# Substitutions in a minibinder against a DUF2384 domain-containing protein

The target is a DUF2384 domain-containing protein from Cytophagales.

Target sequence: MNTIVSIPAAAATGMQFVQQVRTGLPTAEAQRQVRQLAVELDLTLGDMSGILATAERTFARQLSADKALALNKSQAERLLLLQLLAAHGLAVFEDQGKFNRWLRRPLPVLQQQSPLQLLDTVTGFRVVDQLLGRMEHGVYS

Starting binder sequence: SERERRRRKRRVLREVESIMARFRRGEDPEEAEEELEELRAKNPHLSLAIFLDISDAINEVKAAMQ

Predicted structure:
């Protein structure tokens, strides 16, 4: 079963998701995708709030409210980046558990930081994705 | 600590299920809500999935009180 929303691997279809973010991500969709990624990647509240660049206490209140989760464009874009990274990581490791352990493993190339720790910035997403690409295409360390 | 975290996750999930089982059998919804809110407050950083599960349970209980 596909564990992420149909995000095609081809870069050309990324525009469909960009347009969806610009026109609005429905609140029920945002809630479902946050939950799906939290389960797949075994994320904490702190992990996700950092990835979405949202104060943890603010995010906790949004999730606790009797209202559906509403993400602004920046948060929605970061959620999309996470979905793409998760799909890429699963494709490289072919095992969710292995990818999840790698996400948390301090790496010398990242100055003993884990890939997960870098995902609080867009630049960090790019660095981690480049590492996955090198592993996928046989360019190691 | 990963072993400890997994053990805590299982313990919290069992507690949620226990609270919800009693609630569904007709026990006081206000008591269920209070227990769930306390459980969530004690474990805010354990797992986002569990935080959401507890939040869903709280909302189910609140809906029954309307």
């Amino acid at each position: 079963m596909n564990t992420i929303v149909s995000i095609p691997a081809a870069a050309a279809t990324g525009m469909q998701f960009v347009q969806q973010v610009r026109t609005g991500l429905p609140t029920a969709e945002a809630q479902r995708q946050v939950r799906q990624l939290a389960v797949e990647l075994d994320l904490t509240l702190g992990d996700m709030s950092g990835i979405l660049a949202t104060a943890e206490r603010t995010f906790a209140r949004q999730l606790s409210a009797d209202k559906a989760l509403a993400l602004n464009k920046s948060q929605a874009e970061r959620l999309l980046l996470l979905q793409l990274l998760a799909a890429h990581g699963l494709a490289v490791f072919e095992d969710q558990g292995k990818f999840n352990r790698w996400l948390r493993r301090p790496l010398p190339v990242l100055q003993q930081q884990s890939p997960l720790q870098l995902l609080d910035t867009v630049t960090g997403f790019r660095v981690v994705d480049q590492l996955l690409g090198r592993m996928e295409h046989g360019v190691y360390s | 600590s990963e072993r400890e975290r997994r053990r805590r996750k299982r313990r919290v999930l069992r507690e949620v299920e226990s609270i919800m089982a009693r609630f569904r059998r007709g026990e006081d919804p206000e008591e269920a809500e209070e227990e769930l809110e306390e459980l969530r407050a004690k474990n805010p950083h354990l797992s986002l999935a569990i935080f959401l599960d507890i939040s869903d349970a709280i909302n189910e209980v609140k809906a029954a009180m309307q």

All structures and binding outcomes described here are computed predictions, not experimental measurements.

## p.Leu52Asp

With p.Leu52Asp in helix 3, the binder is predicted to bind more weakly than the starting design, which remains the reference for comparison. Leu52 rests against target Arg35 and Leu63 and makes a backbone hydrogen bond to Arg35. Aspartate exchanges these contacts for a salt bridge to Arg35, which apparently does not repay the lost nonpolar packing.

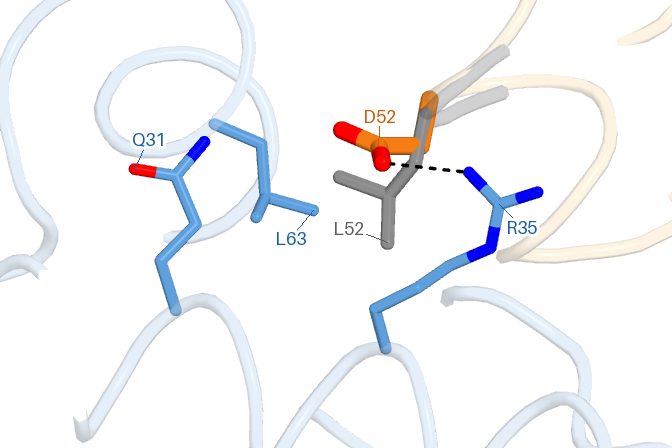
The p.Leu52Asp site, with the old side chain gray, the new one orange and target Gln31, Arg35 and Leu63 blue. Dashes in these pictures mark polar contacts in a single prediction; some don't hold up in repeat predictions, and the text doesn't count them.

## p.Leu52Ile and p.Lys62Arg

Together, p.Leu52Ile and p.Lys62Arg in helix 3 are predicted to be beneficial, and this variant becomes the reference. Ile52 preserves the packing against target Arg35 and Leu63, while neither residue at binder position 62 engages the target consistently. Binder Asn59 gains a hydrogen bond to the backbone of target Ser64, and binder Asp56 loses its salt bridge to Arg35. Neither substitution can be credited alone.

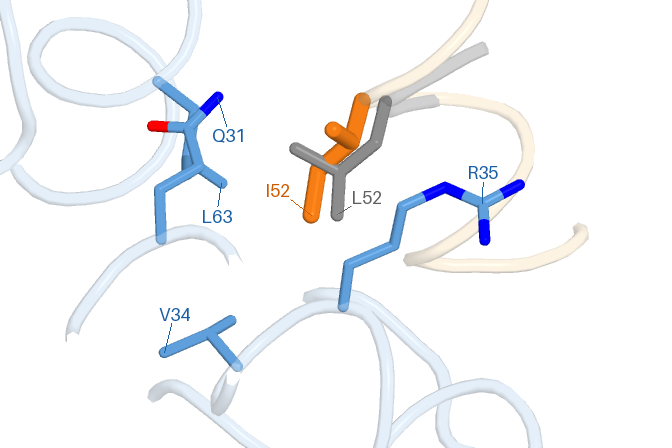
The p.Leu52Ile site beside target Gln31, Val34, Arg35 and Leu63.

## p.Arg40Glu and p.Leu48Gly

Combining p.Arg40Glu in helix 2 with p.Leu48Gly in helix 3 is computed to be strongly unfavorable, and neither is kept. In the reference, Arg40 hydrogen-bonds to target Ser64, while Leu48 nestles among target Ala38, Thr44, Leu45 and Met48. The variant cannot be placed reliably on the target. The charge reversal, the loss of the leucine side chain or both could be responsible.

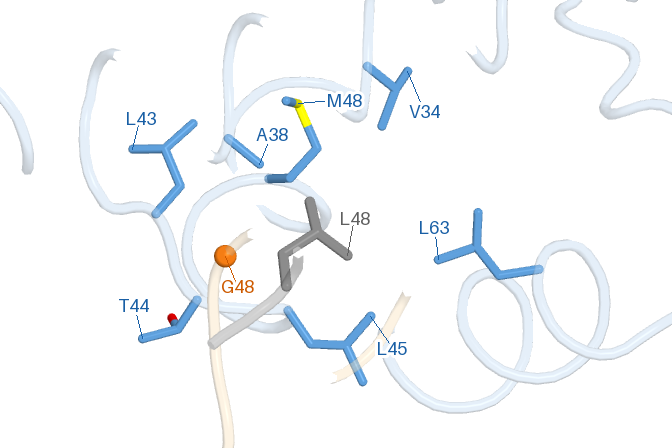
The p.Leu48Gly site, laid onto the earlier design's pose, with target Ala38, Thr44, Leu45 and Met48.

## p.Asn59Lys

The p.Asn59Lys variant, altered in helix 3, is predicted to bind more tightly and becomes the reference. Asn59 hydrogen-bonds to the backbone of target Ser64 and touches target Asp66. Lys59 instead lies against Ser64 and bonds to the backbone of target Leu63 and Ala65, suggesting that a long side chain ending in an amine suits the carbonyls at this helix end. Binder Ile52 and Asp56 also gain contacts with target Gln31.

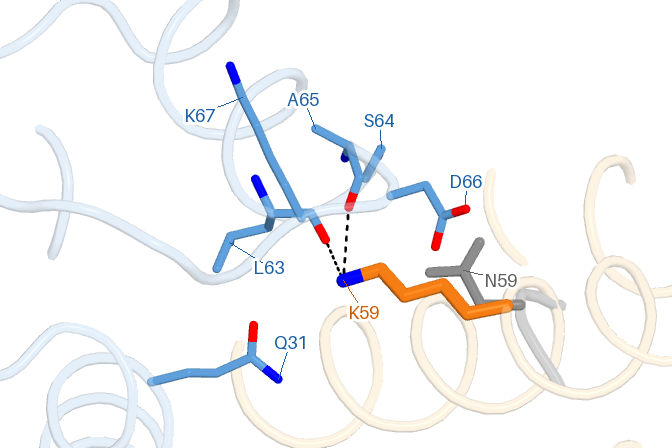
The p.Asn59Lys site with target Leu63, Ser64, Ala65 and Asp66.

## p.Lys9Ser

In helix 1, p.Lys9Ser is predicted to be strongly deleterious, so Lys9 stays. Lysine forms a salt bridge with target Asp42, whereas the short, uncharged serine makes no lasting contact. Losing this charge pair is the likely cost.

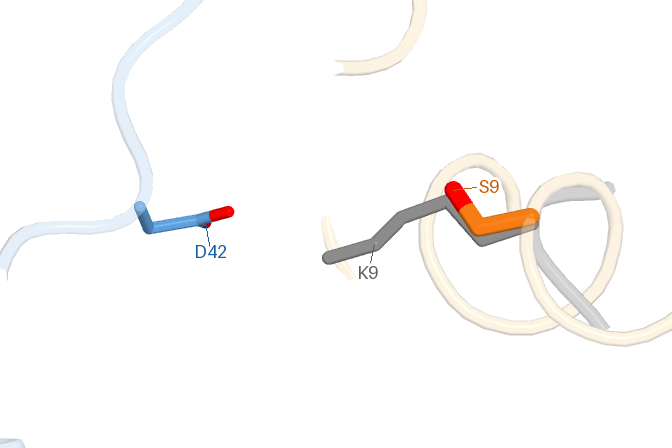
The p.Lys9Ser site opposite target Asp42.

## p.Ala49Gly

The binder is predicted to bind much more weakly with p.Ala49Gly in helix 3, and the reference stands. Ala49 only grazes target Arg35, Ala38 and Val39, and glycine's contacts are similarly faint, although binder Ile52 loses touch with target Gln31. These small shifts hardly explain so large an effect; glycine's flexibility may destabilize the helix beside binder Leu48.

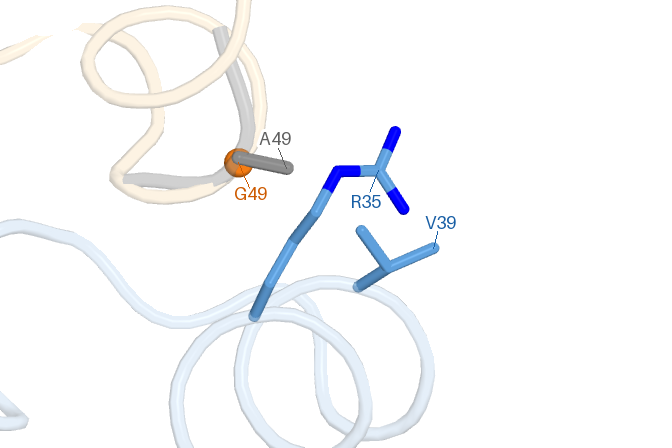
The p.Ala49Gly site near target Arg35 and Val39.

## p.Leu48Val

Shortening a helix 3 side chain through p.Leu48Val is computed to be highly unfavorable, and leucine is retained. Valine keeps most of the packing and the backbone hydrogen bond with target Leu43, but no longer reaches target Phe59, so it probably underfills the pocket. Binder Arg40 and Lys59 also lose hydrogen bonds to target Ser64 and Leu63, respectively, and new contacts with target Asp66 do not compensate.

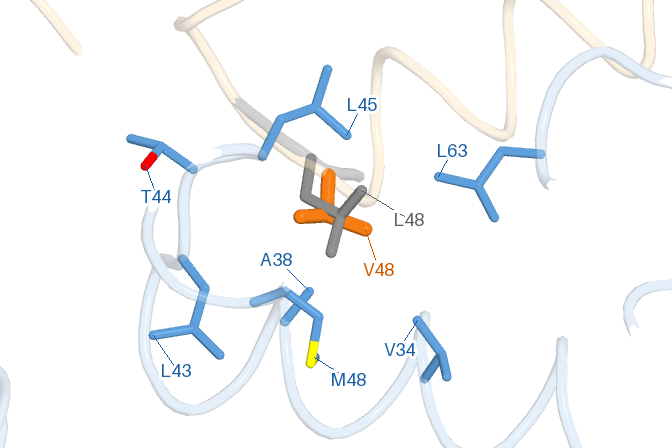
The p.Leu48Val site among target Ala38, Leu43, Thr44, Leu45 and Met48.

## p.Lys9Arg and p.Arg62Phe

A variant carrying p.Lys9Arg in helix 1 and p.Arg62Phe in helix 3 is predicted to bind more weakly and is set aside. Despite its positive charge, Arg9 does not maintain the salt bridge to target Asp42. Arg62 merely brushes target Ser64, and Phe62 finds no stable partner. The missing bridge is a plausible cause, as with p.Lys9Ser, but the two substitutions cannot be separated.

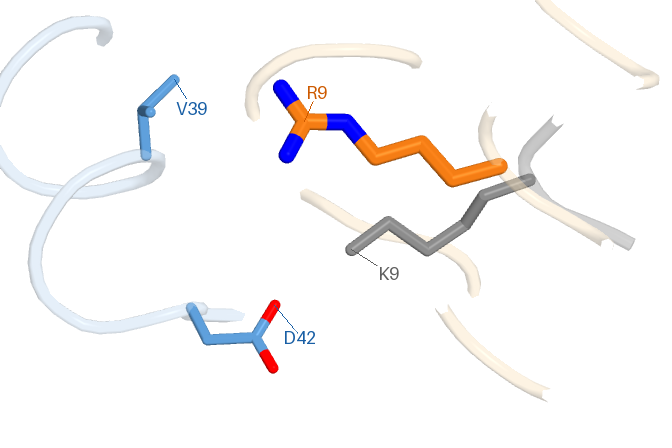
The p.Lys9Arg site with target Val39 and Asp42.

## p.Arg5Glu

The charge reversal p.Arg5Glu in helix 1 is predicted to be deleterious and is not adopted. Arg5, like Lys9, forms a salt bridge with target Asp42. Glutamate loses that interaction and may also be repelled by the aspartate.

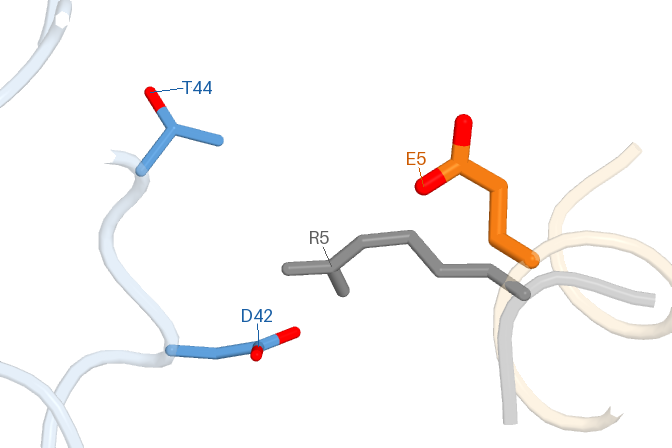
The p.Arg5Glu site near target Asp42 and Thr44.

## p.Ser55His

Introducing p.Ser55His into helix 3 is computed to be strongly unfavorable, leaving the reference unchanged. Serine scarcely meets target Leu63 and Ser64, whereas histidine hydrogen-bonds to the backbone of both. However, binder Arg40 loses its bond to Ser64, and binder Ile52 and Asp56 disengage from target Gln31. The bulky ring may gain its local bonds by displacing the surrounding interface.

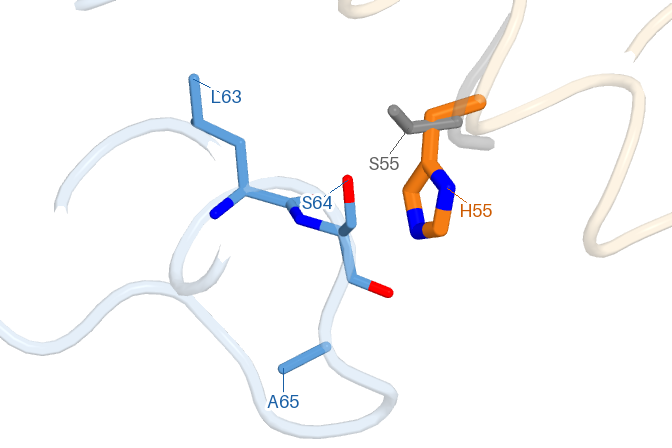
The p.Ser55His site beside target Leu63, Ser64 and Ala65.

## p.Ile52Asp

With p.Ile52Asp in helix 3, the variant is predicted to bind far more weakly and is discarded. Ile52 fits against target Gln31, Arg35 and Leu63, but with aspartate no dependable binding arrangement emerges. Together with p.Leu52Asp, this suggests that the position needs nonpolar bulk despite the neighboring target arginine.

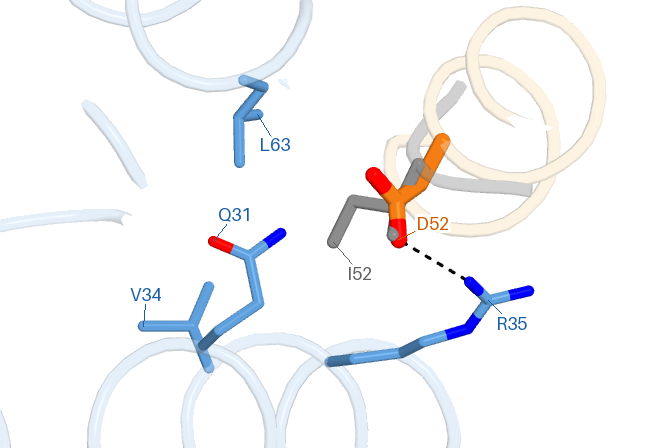
The p.Ile52Asp site with target Gln31, Val34, Arg35 and Leu63.

## p.Pro44Arg

In helix 2, p.Pro44Arg is predicted to be beneficial and enters the reference. Proline makes only glancing contact with target Leu45, whereas arginine lies against it. A positive charge near target Glu56, or relief from proline's backbone constraints, may matter more than this added packing.

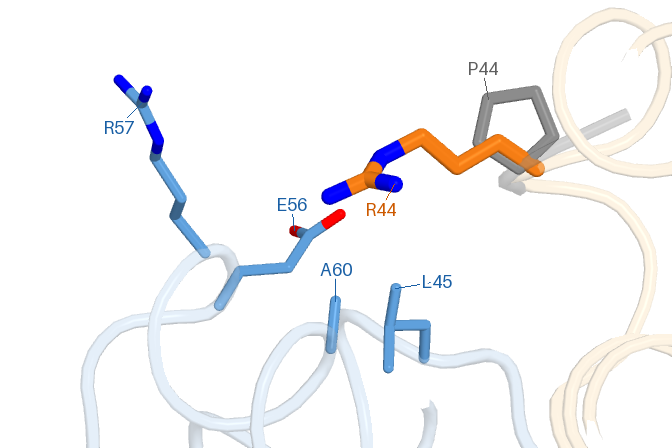
The p.Pro44Arg site near target Leu45, Glu56, Arg57 and Ala60.

## p.Phe51Tyr

The helix 3 substitution p.Phe51Tyr is predicted to be neutral, and phenylalanine stays. Both rings contact target Leu45, Ala60 and Leu63, so the added hydroxyl seems tolerated without offering anything. Binder Arg44 loses its contact with Leu45 at no evident net cost.

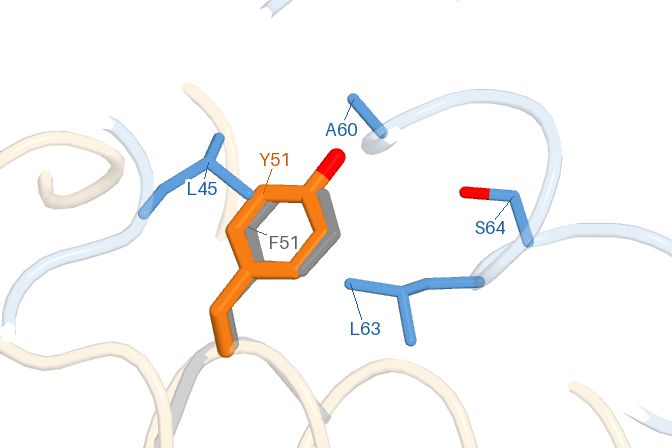
The p.Phe51Tyr site against target Leu45, Ala60, Leu63 and Ser64.

## p.Asn43Tyr

The p.Asn43Tyr variant is predicted to bind about as tightly as the reference and is not carried forward. Neither side chain at this helix 2 position makes sustained contact with the target, which probably explains the tolerance. Binder Arg44 again parts from target Leu45.

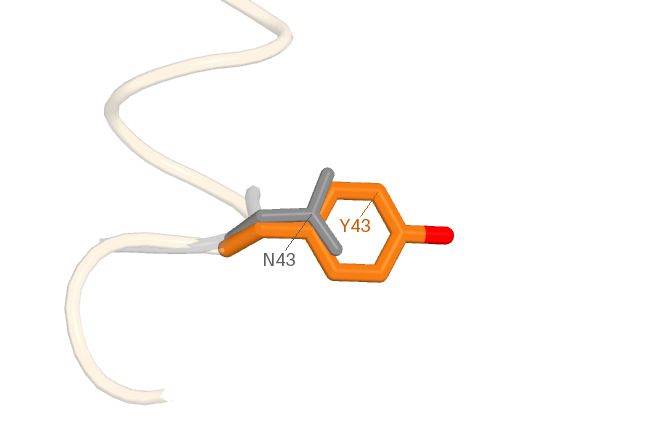
The p.Asn43Tyr site, with no target residue close enough to draw.

## p.Leu48Val alongside Arg44

Repeated in the reference that now carries Arg44, p.Leu48Val is predicted to be strongly deleterious and is again rejected. Valine retains the backbone bond with target Leu43 but reaches neither Met48 nor Phe59 of the target, and binder Arg44 and Lys59 also lose packing. The repeated result supports a need for leucine's greater reach.

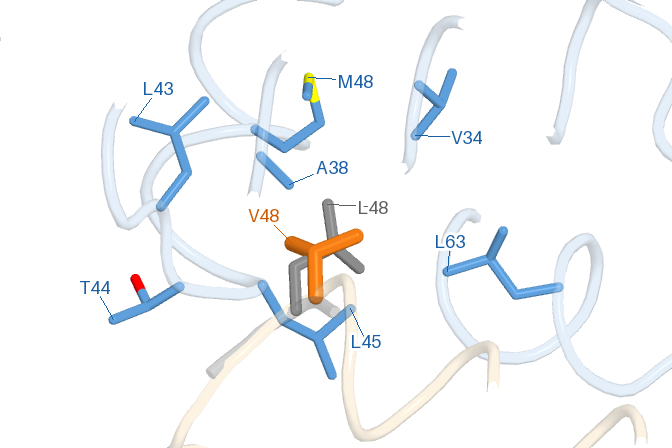
The p.Leu48Val site with target Ala38, Leu43, Thr44, Leu45 and Met48.

## p.Ser55Asn

In helix 3, p.Ser55Asn is computed to be neutral, so serine remains. Asparagine turns faint contacts into hydrogen bonds with target Ser64 and the backbone of target Leu63, while binder Arg44 and Lys59 lose packing against target Leu45 and Ser64, respectively. It seems easier to accommodate than histidine, but its gains and losses may cancel.

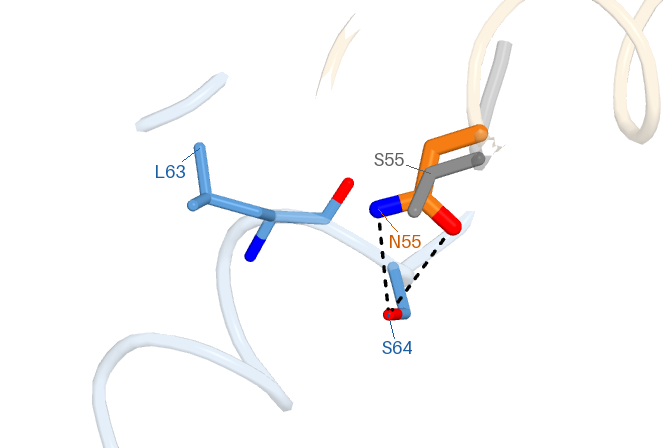
The p.Ser55Asn site beside target Leu63 and Ser64.

## p.Glu31Ala

With p.Glu31Ala in helix 2, the binder is predicted to bind more tightly, and the substitution is kept. Neither residue has a persistent target contact, and binder Arg44 ceases to rest on target Leu45, so these contacts do not explain the gain. Alanine's helix preference or the removal of a negative charge might contribute.

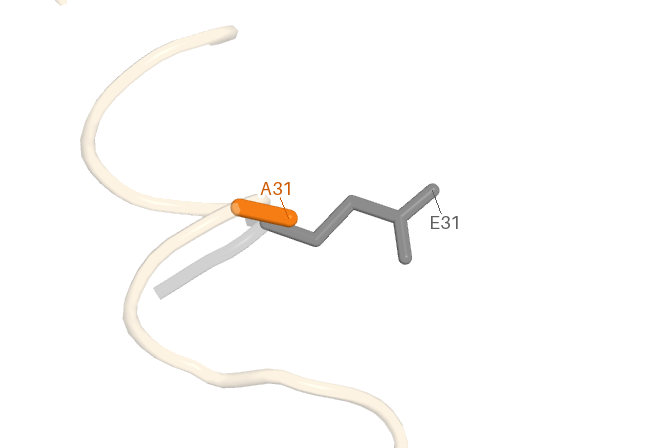
The p.Glu31Ala site, with no target residue near enough to show.

## The resulting design and what the predictions favor

The best design combines p.Glu31Ala, p.Pro44Arg, p.Leu52Ile, p.Asn59Lys and p.Lys62Arg. It is predicted to bind far more tightly than the starting design, through a confidently modelled interface.

Final binder sequence: SERERRRRKRRVLREVESIMARFRRGEDPEAAEEELEELRAKNRHLSLAIFIDISDAIKEVRAAMQ

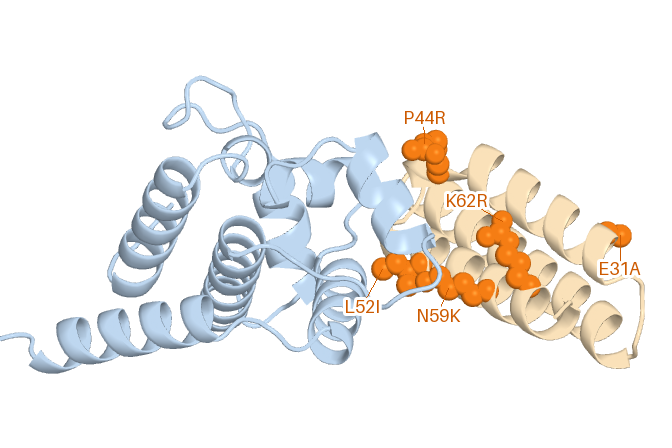
The whole final complex, with the target pale blue, the binder pale orange and side chains that differ from the start as orange spheres.

The predictions favor a nonpolar core on binder helix 3. Leucine at position 48 reaches target Met48 and Phe59, phenylalanine or tyrosine at 51 covers target Leu45, Ala60 and Leu63, and isoleucine at 52 lies against target Gln31, Arg35 and Leu63. Beside them, alanine suits position 49, and serine or asparagine suits position 55.

Around this core, they favor mostly positive side chains. Binder Arg5 and Lys9 pair with target Asp42, and in the final model binder Arg44 pairs with target Glu56. Binder Arg40 bonds to target Ser64, and Lys59 to the target backbone on either side of it. Binder Asp53 supplies the opposite charge for target Arg35.

The predictions disfavor shortening Leu48, glycine at 49, aspartate at 52, histidine at 55 and losing either salt bridge to target Asp42. They also caution against adding a hydrogen bond or salt bridge at the expense of the surrounding packing.